# An antibody Fv against a helical surface of a fungal amidase

The starting design was an antibody Fv set against a largely helical surface of peptide-N4-(N-acetyl-beta-glucosaminyl)asparagine amidase A from Botryosphaeriales. Nothing here was measured: all structures and effects on binding are predictions.

Target sequence, possibly a single domain: MGNGEIVNGHGPLTLQKALDIARDNESGVDPSVYAFLQRELQSVWSKLLAQPDDYVFTRDEFGLFNYFRQQYDGNEVATKAVQRFWNHYRNADPASRG

Starting Fv, numbered sequentially along each chain: VH: QVQLKQSDAELVKPGASVKISCKASGYKFTYYFMHWVKQKPEQGLDWIGYIQPADGFIKYNEKFKDKVTLTADKSSSTASMHLNSLTSEDSAVYFCKRGEFYYDYWGQGTTLTVSS VL: DILMTQSHKFMSTSVGDRVSITCKASQDISNELAWYQQKPGRSPKVLIYSASRRRTGVPDRFTGSGSGTDFTLTISNVQSEDLTDYFCQQYYSSSLTFGVGTKLELK

Here is the predicted structure of the unmutated complex.
């Protein structure tokens, strides 16, 4: 979580704010916002690789990963991690949380 | 640029069926859920359900499960909602909405008028 | 299902005022709440997510607060373009639910 990083005229930058900026400007994302997101992605990827069969993304981590998901097309670890997140998310309604 | 383009407004008679479509562009269609939302005039938003295009998984709001069928066509990047046995209570604007959580791109809405 | 209650369907205000719109969830939804603005004939627009974080491009006069079950959207220095509809939405569940909305009207 890169909280508080000031990036090229955007002020303190959180993951959610950086994703908002990137999504609103997909044809022209500010390079420093993009670089921030890539560093956060590397962190999430490292967590996944530490437990490749068991790691479940948080919602914020999934949002970041899914934004860059095309970079991982064909990667079996990534594919299974995405499916694992979806299975948890779809089954996490209040009645099913136990 | 993400766009959700919905089919044109419909004027139909009671008892008929209608299909409302939502064509997605500017992103990978199979990466995101597609939600459907109903809005009657001067009223709030009613969540109808979602479909996940990647695997066809569907979740319906219980109150719509006998009224609505959701589909997704990966080859055309189009989500569709079929409404059956129409009554005046089905007259509303219907929106498709991409997203998980709050990250939402909304279609422009499709107005359905059920009138005798 | 998680019921989202907005107790006031209509609220009267004047340009320049401060107004607060409330939303109550039927169970603890943490901070997984969004506020939408909707103008007539338009699709909803997200103003606030995670209960208190402004979406990019939303003016500073819009602030969100609360967590758990009680949430508030506050509009300071109300502008004429703000006189429209506001909805809360929970996304704690994949089965989304919305408040019925609050229409902000000129006093």
């Amino acid at each position: 979580m890169g909280n508080g990083e000031i990036v090229n005229g955007h002020g303190p930058l959180t993951l959610q704010k950086a994703l908002d900026i990137a999504r609103d400007n997909e044809s022209g994302v500010d390079p420093s916002v993009y670089a921030f997101l890539q560093r956060e992605l590397q962190s999430v990827w490292s967590k996944l690789l530490a437990q490749p069969d068991d790691y479940v993304f948080t919602r914020d981590e999934f949002g970041l990963f899914n934004y860059f998901r095309q970079q991982y097309d064909g990667n079996e670890v990534a594919t299974k991690a995405v499916q694992r997140f979806w299975n948890h998310y779809r089954n996490a309604d209040p009645a099913s949380r136990g | 640029q993400v766009q959700l383009k919905q089919s044109d407004a419909e004027l139909v008679k009671p008892g008929a069926s209608v299909k409302i479509s939502c064509k997605a562009s500017g992103y990978k269609f199979t990466y995101y859920f597609m939600h459907w939302v109903k809005q009657k005039p001067e009223q709030g938003l009613d969540w109808i359900g979602y479909i996940q295009p990647a695997d066809g998984f569907i979740k319906y709001n219980e109150k719509f499960k006998d009224k609505v069928t959701l589909t997704a066509d990966k080859s055309s990047s189009t989500a569709s909602m079929h409404l059956n046995s129409l009554t005046s209570e089905d007259s509303a604007v219907y929106f498709c909405k991409r997203g998980e959580f709050y990250y939402d791109y909304w279609g422009q809405g499709t107005t359905l008028t059920v009138s005798s | 299902d998680i019921l989202m209650t907005q107790s006031h369907k209509f609220m009267s205000t004047s340009v320049g005022d401060r107004v607060s719109i409330t939303c109550k969830a039927s169970q603890d939804i943490s901070n997984e709440l969004a506020w939408y603005q909707q103008k007539p004939g338009r699709s909803p627009k997200v103003l606030i997510y995670s209960a208190s974080r402004r979406r990019t491009g939303v003016p500073d006069r819009f602030t969100g607060s609360g967590s758990g079950t009680d949430f508030t959207l506050t509009i300071s220095n109300v502008q004429s373009e703000d006189l429209t509809d506001y909805f809360c939405q929970q996304y704690y569940s994949s089965s989304l639910t919305f408040g019925v909305g609050t229409k902000l009207e000129l006093k």

Heavy-chain F33 and F101 lay against an aromatic patch formed by target F85, W86 and Y89, while heavy-chain Q52, D55 and F57 gathered around target R90. Heavy-chain Y102 and Y103 and light-chain Y49 and R55 faced the charged helix carrying target D20, R23 and D24. Heavy-chain Y31 reached target D73, and light-chain E32 paired with target R59.

Each step was made on the best design so far, the parent, and compared with it.

## The charged helix and the rim around target R90

Step 1 changed heavy-chain F to L at position 33 and Y to W at position 103, and light-chain S to T at position 50. Predicted affinity was essentially unaltered, so the parent stayed. The leucine kept target W86 and Y89 but no longer reached R90. The tryptophan lay against target R23 without the tyrosine's hydrogen bond, and the threonine grazed target Q16, where serine had made no steady contact.

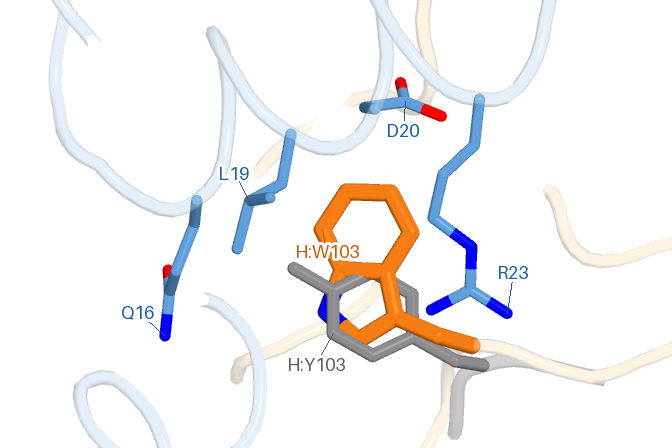
Heavy-chain Y to W at position 103, with the old side chain gray, the new one orange and target Q16, L19, D20 and R23 blue. These views use one predicted model apiece and draw its polar contacts as dashes; the discussion ignores those that don't recur across predictions.

Step 2 paired heavy-chain F to Q at position 57 with Y to W at position 103. The Fv was predicted to bind far less tightly than the parent. The original rings had rested on target R90 and R23, respectively, but the variant could not be placed reliably, so its contacts offered no explanation.

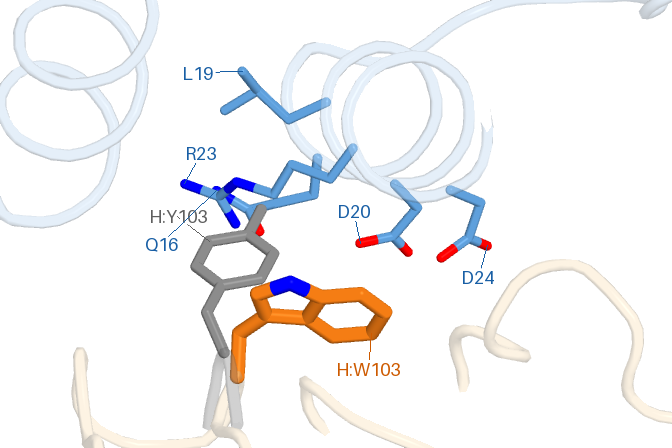
Heavy-chain Y to W at position 103 beside target D20, R23 and D24.

Step 3 changed heavy-chain F to R at position 57 and Y to S at position 102, and light-chain S to T at position 94. The modelled interface became far weaker, with no dependable pose. Arginine may have been repelled by target R90, and serine was probably too short to replace the tyrosine's hydrogen bond to target D20. Any effect of the threonine beside target Y89 could not be separated.

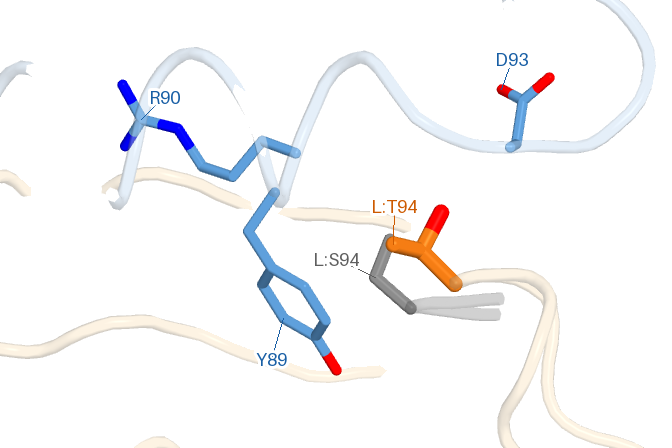
Light-chain S to T at position 94, overlaid on the parent's pose near target Y89, R90 and D93.

## The aromatic patch and its flanks

Step 4 combined heavy-chain Y to W at position 31 with light-chain Y to M at position 49. Our model estimated that binding was greatly diminished, and it found no convincing pose. The heavy-chain tyrosine had hydrogen-bonded to target D73, and the light-chain one to target D20. Neither replacement offered a hydroxyl to those carboxylates, a plausible reason for the loss.

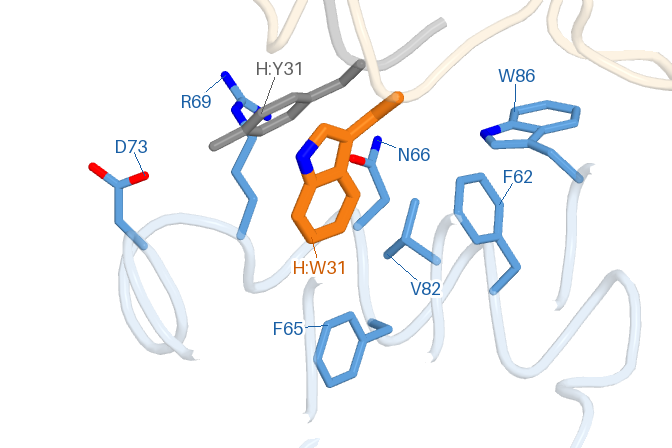
Heavy-chain Y to W at position 31 near target N66, R69 and D73.

Step 5 changed heavy-chain Y to S at position 31, F to Y at position 33 and Y to S at position 102. Predicted binding was far worse, and the pose uncertain. The serines presumably fell short of target D73 and D20, and the first also removed a ring from target R69 and Q70. The new tyrosine could not be judged alone.

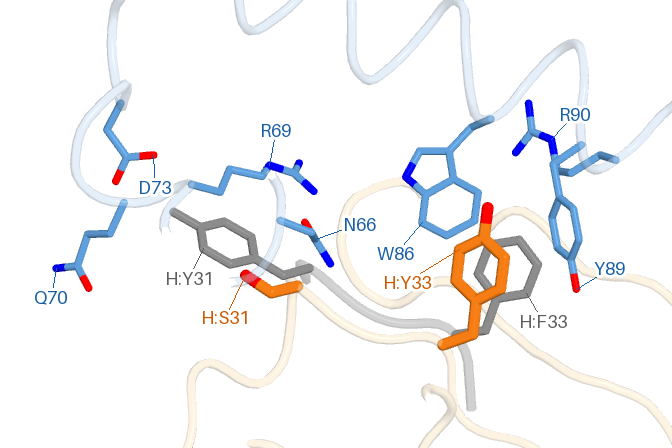
Heavy-chain Y to S at position 31 and F to Y at position 33, overlaid on the parent's pose near target R69, D73, W86 and Y89.

Step 6 changed heavy-chain F to V at position 101 and light-chain T to R at position 56. Predicted affinity was severely compromised, and no reliable complex emerged. The phenylalanine had spanned target R59, F85 and Y89, probably too much surface for valine to cover. The threonine had only brushed the charged helix, although a bulky arginine there might also have interfered.

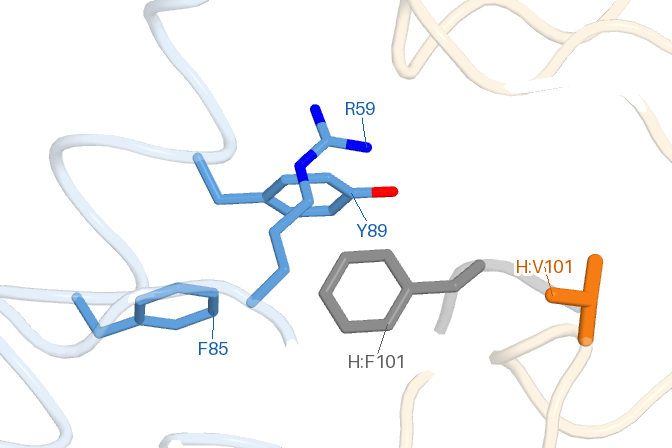
Heavy-chain F to V at position 101, overlaid on the parent's pose with target R59, F85 and Y89.

Step 7 changed heavy-chain K to Q at position 28 and F to D at position 33. This was expected to make the Fv a weaker binder. The glutamine largely let go of target Q70. The aspartate kept target W86 but lost Y89 and R90, and heavy-chain Q52 lost its hydrogen bond to that arginine. A carboxylate likely paid for shedding water against this aromatic surface.

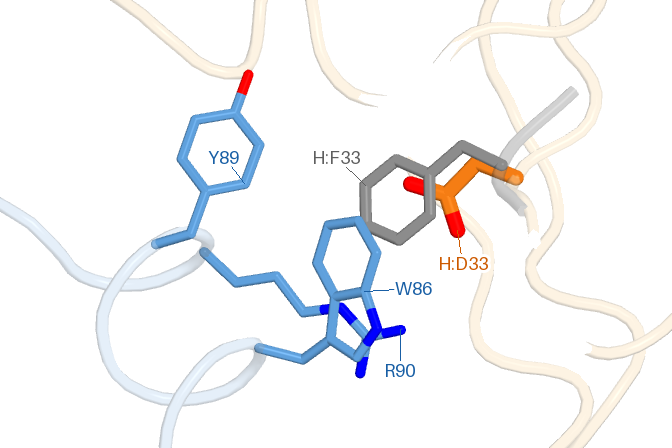
Heavy-chain F to D at position 33 with target W86, Y89 and R90.

Step 8 changed heavy-chain F to L at position 101 and Y to R at position 105. The computed interface became much weaker, without a trustworthy pose. Leucine lacked a flat face for the target's aromatic patch. Arginine replaced a tyrosine bonded to the backbone of target R23, perhaps bringing like charges together.

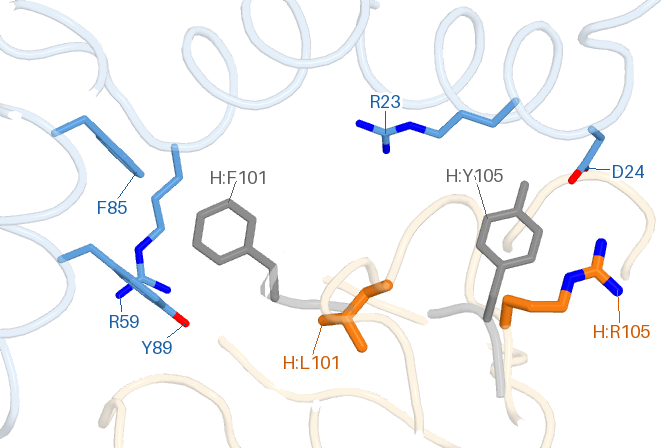
Heavy-chain F to L at position 101 and Y to R at position 105, overlaid on the parent's pose near target R23, R59, F85 and Y89.

Step 9 changed heavy-chain F to Y at position 33 and Y to K at position 50, and light-chain R to K at position 53. The model estimated sharply diminished binding and left the pose unresolved. A lysine near target R90 or a hydroxyl in the aromatic patch could have been responsible. The light-chain arginine had only skimmed target T14 and Q16.

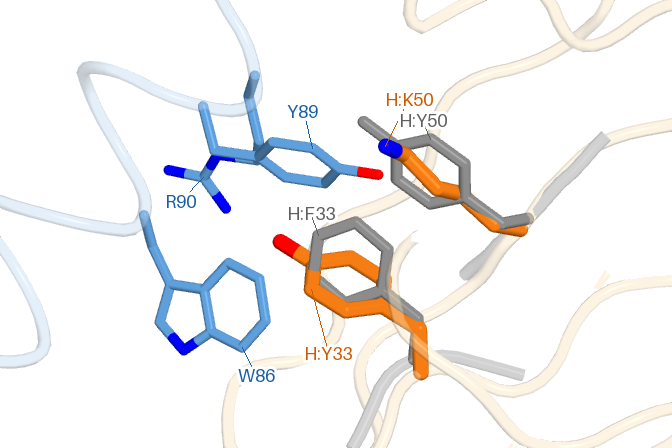
Heavy-chain F to Y at position 33 and Y to K at position 50, overlaid on the parent's pose with target W86, Y89 and R90.

Step 10 changed heavy-chain F to L at position 33 and Y to W at position 103. Predicted binding was better, and this became the parent. Leucine preserved nonpolar contact with target W86 and Y89, while the broader indole covered target L19 as well as R23, giving up the hydrogen bond. Light-chain T56 gained hydrogen bonds to target D20. Step 1 differed only by threonine at light-chain position 50, which had evidently cancelled the gain, though its faint contact did not show why.

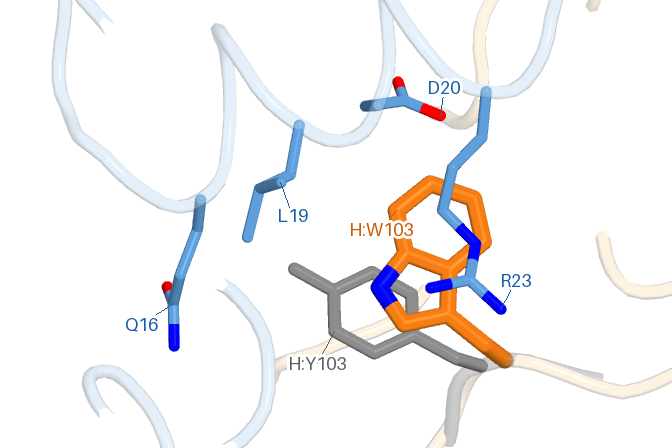
Heavy-chain Y to W at position 103 with target Q16, L19, D20 and R23.

## Around target Y89 and R90

Step 11 changed heavy-chain F to Q at position 57 and G to S at position 99. The Fv was predicted to bind more tightly, and both mutations were carried forward. The glutamine only grazed target N87 and R90, and heavy-chain Q52 and D55 lost their bonds to that arginine. In exchange, heavy-chain K59 bonded to its backbone, heavy-chain F101 reached target W86, and heavy-chain Y102 bonded to target D20.

The serine, like the glycine, made no steady contact and may have helped by shaping its loop. The same glutamine had appeared in the poorly performing step 2, so context apparently mattered.

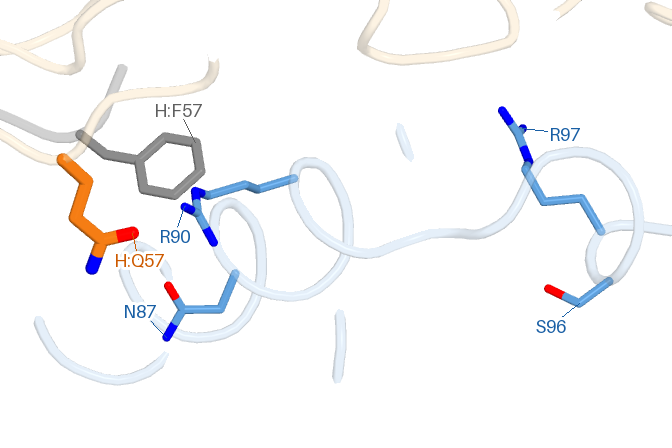
Heavy-chain F to Q at position 57 near target N87 and R90.

Step 12 combined heavy-chain Q to D at position 52 with light-chain S to G at position 94. The modelled interface became far weaker. The aspartate traded packing against target W86 for a salt bridge to R90, but glycine gave up the serine's packing and hydrogen bond at target Y89. Heavy-chain F101 also lost target F62. A loosened light-chain loop may have outweighed the new charge pair.

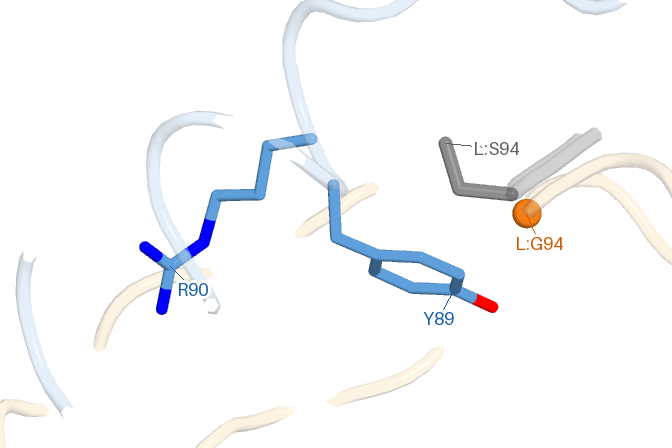
Light-chain S to G at position 94 beside target Y89 and R90.

Step 13 changed heavy-chain T to P at position 30, Y to F at position 50 and Q to D at position 52. Our model estimated that binding was boosted, and this became the parent. Proline grazed target R69 as threonine had, and phenylalanine retained target Y89 and R90. The aspartate only brushed target W86 and R90, with no salt bridge, while heavy-chain Y102 gained a hydrogen bond to target Q16.

These small shifts did not clearly explain the gain. The tolerance of aspartate did, however, cast suspicion on the glycine in step 12.

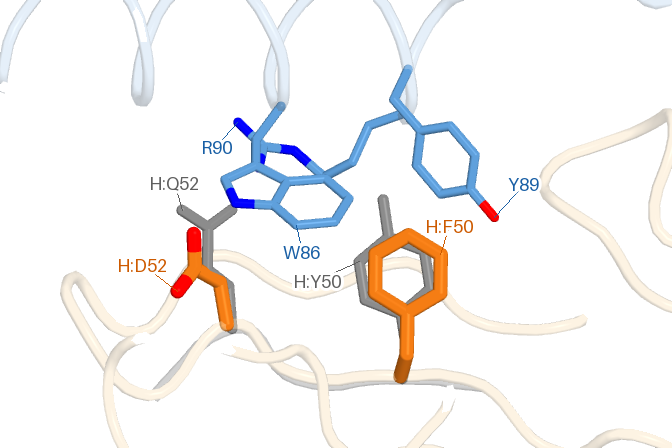
Heavy-chain Y to F at position 50 and Q to D at position 52 with target W86, Y89 and R90.

## The CDR3 loops and their neighbours

Step 14 changed heavy-chain F to I at position 101 and light-chain T to R at position 56. Predicted binding was far worse, with no credible pose. By then the phenylalanine nestled among target R59, F62, F85, W86 and Y89, a pocket that branched isoleucine probably filled poorly. The threonine had hydrogen-bonded to target D24, so either mutation could have been costly.

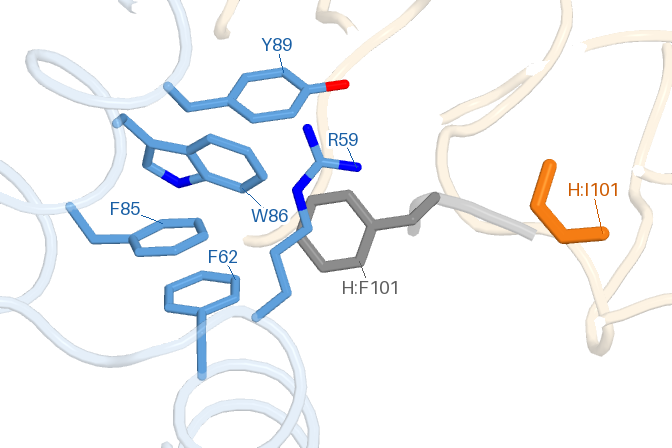
Heavy-chain F to I at position 101, overlaid on the parent's pose among target R59, F62, F85, W86 and Y89.

Step 15 changed heavy-chain L to T at position 33 and light-chain S to N at position 94. Computed affinity was badly compromised. Threonine hydrogen-bonded to target R90 but abandoned the leucine's packing on W86 and Y89, and heavy-chain F50 also lost target Y89. The asparagine stayed against target Y89 and bonded through its backbone to Y89 and D93. New polar contacts, including a salt bridge from heavy-chain D52 to target R90, seemingly could not repay the lost nonpolar cover.

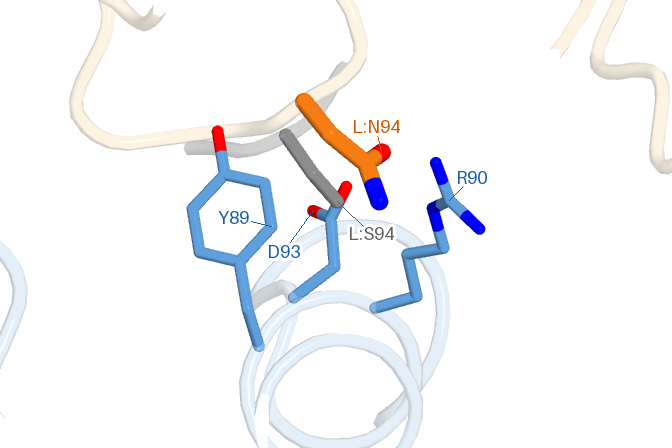
Light-chain S to N at position 94 with target Y89, R90 and D93.

Step 16 changed heavy-chain Y to E at position 31 and Y to D at position 102, and light-chain Y to E at position 92. The Fv was expected to bind far less tightly, and its placement was uncertain. The heavy-chain mutations would have aimed carboxylates at target D73 and D20, likely turning hydrogen bonds into repulsion. The light-chain mutation removed a ring from target P94 and R97.

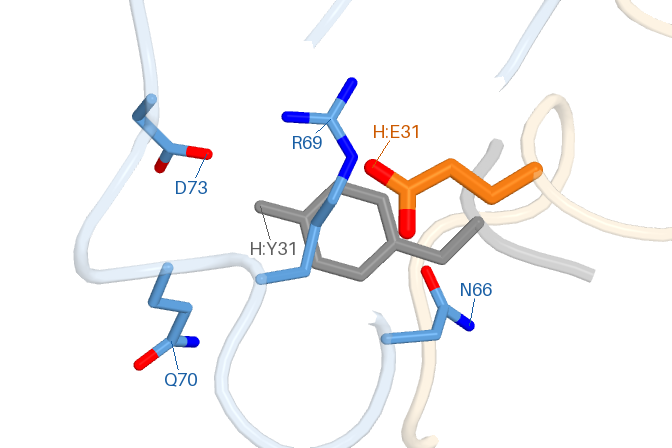
Heavy-chain Y to E at position 31 with target N66, R69, Q70 and D73.

Step 17 changed heavy-chain L to I at position 33 and F to L at position 101, and light-chain Y to F at position 92. The predicted interface became much weaker. Isoleucine lost target Y89, the new leucine lost target F62, and phenylalanine lost both the hydrogen bond to target P94's backbone and the packing on R97. Heavy-chain Y102 also released target D20. These conservative mutations appeared to erode the fit in several places at once.

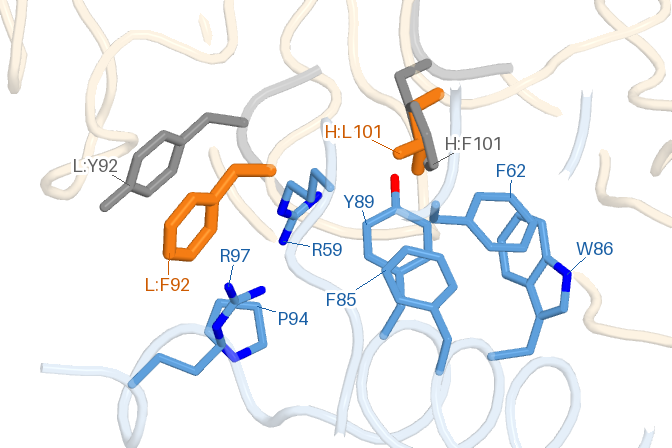
Heavy-chain F to L at position 101 and light-chain Y to F at position 92 near target R59, F62, Y89, P94 and R97.

## The whole interface

The best design came from step 13 and was predicted to bind far better than the start, with a confidently modelled interface. It carried heavy-chain P30, L33, F50, D52, Q57, S99 and W103, and an unchanged light chain.

Final Fv: VH: QVQLKQSDAELVKPGASVKISCKASGYKFPYYLMHWVKQKPEQGLDWIGFIDPADGQIKYNEKFKDKVTLTADKSSSTASMHLNSLTSEDSAVYFCKRSEFYWDYWGQGTTLTVSS VL: DILMTQSHKFMSTSVGDRVSITCKASQDISNELAWYQQKPGRSPKVLIYSASRRRTGVPDRFTGSGSGTDFTLTISNVQSEDLTDYFCQQYYSSSLTFGVGTKLELK

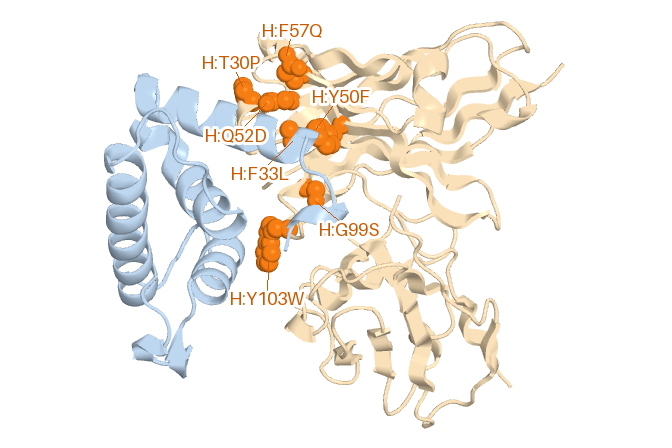
The final complex, with the target pale blue, the binder pale orange and side chains that differ from the start as orange spheres.

The predictions favored close nonpolar cover of the target's aromatic patch: phenylalanine at heavy-chain position 101, leucine or phenylalanine at 33, and a ring at 50. Along the charged helix, they favored heavy-chain W103, which arrived together with L33, and serine over threonine at light-chain position 50.

Around that core, they favored tyrosines that both packed and hydrogen-bonded: heavy-chain Y31 at target D73, heavy-chain Y102 and light-chain Y49 at target D20, and light-chain Y92 at target P94. Light-chain S94 and T56 supplied short hydrogen bonds, while heavy-chain E100 and light-chain E32, never varied, paired with target arginines.

Because mutations came in groups, the cautions are mostly inferences. The predictions argued against aliphatic residues at heavy-chain position 101, polar ones at heavy-chain position 33, acids facing target D20 or D73, and new positive charges near target R23 or R90. Extra bonds to target R90 did not rescue predicted binding when packing on the aromatic patch was lost.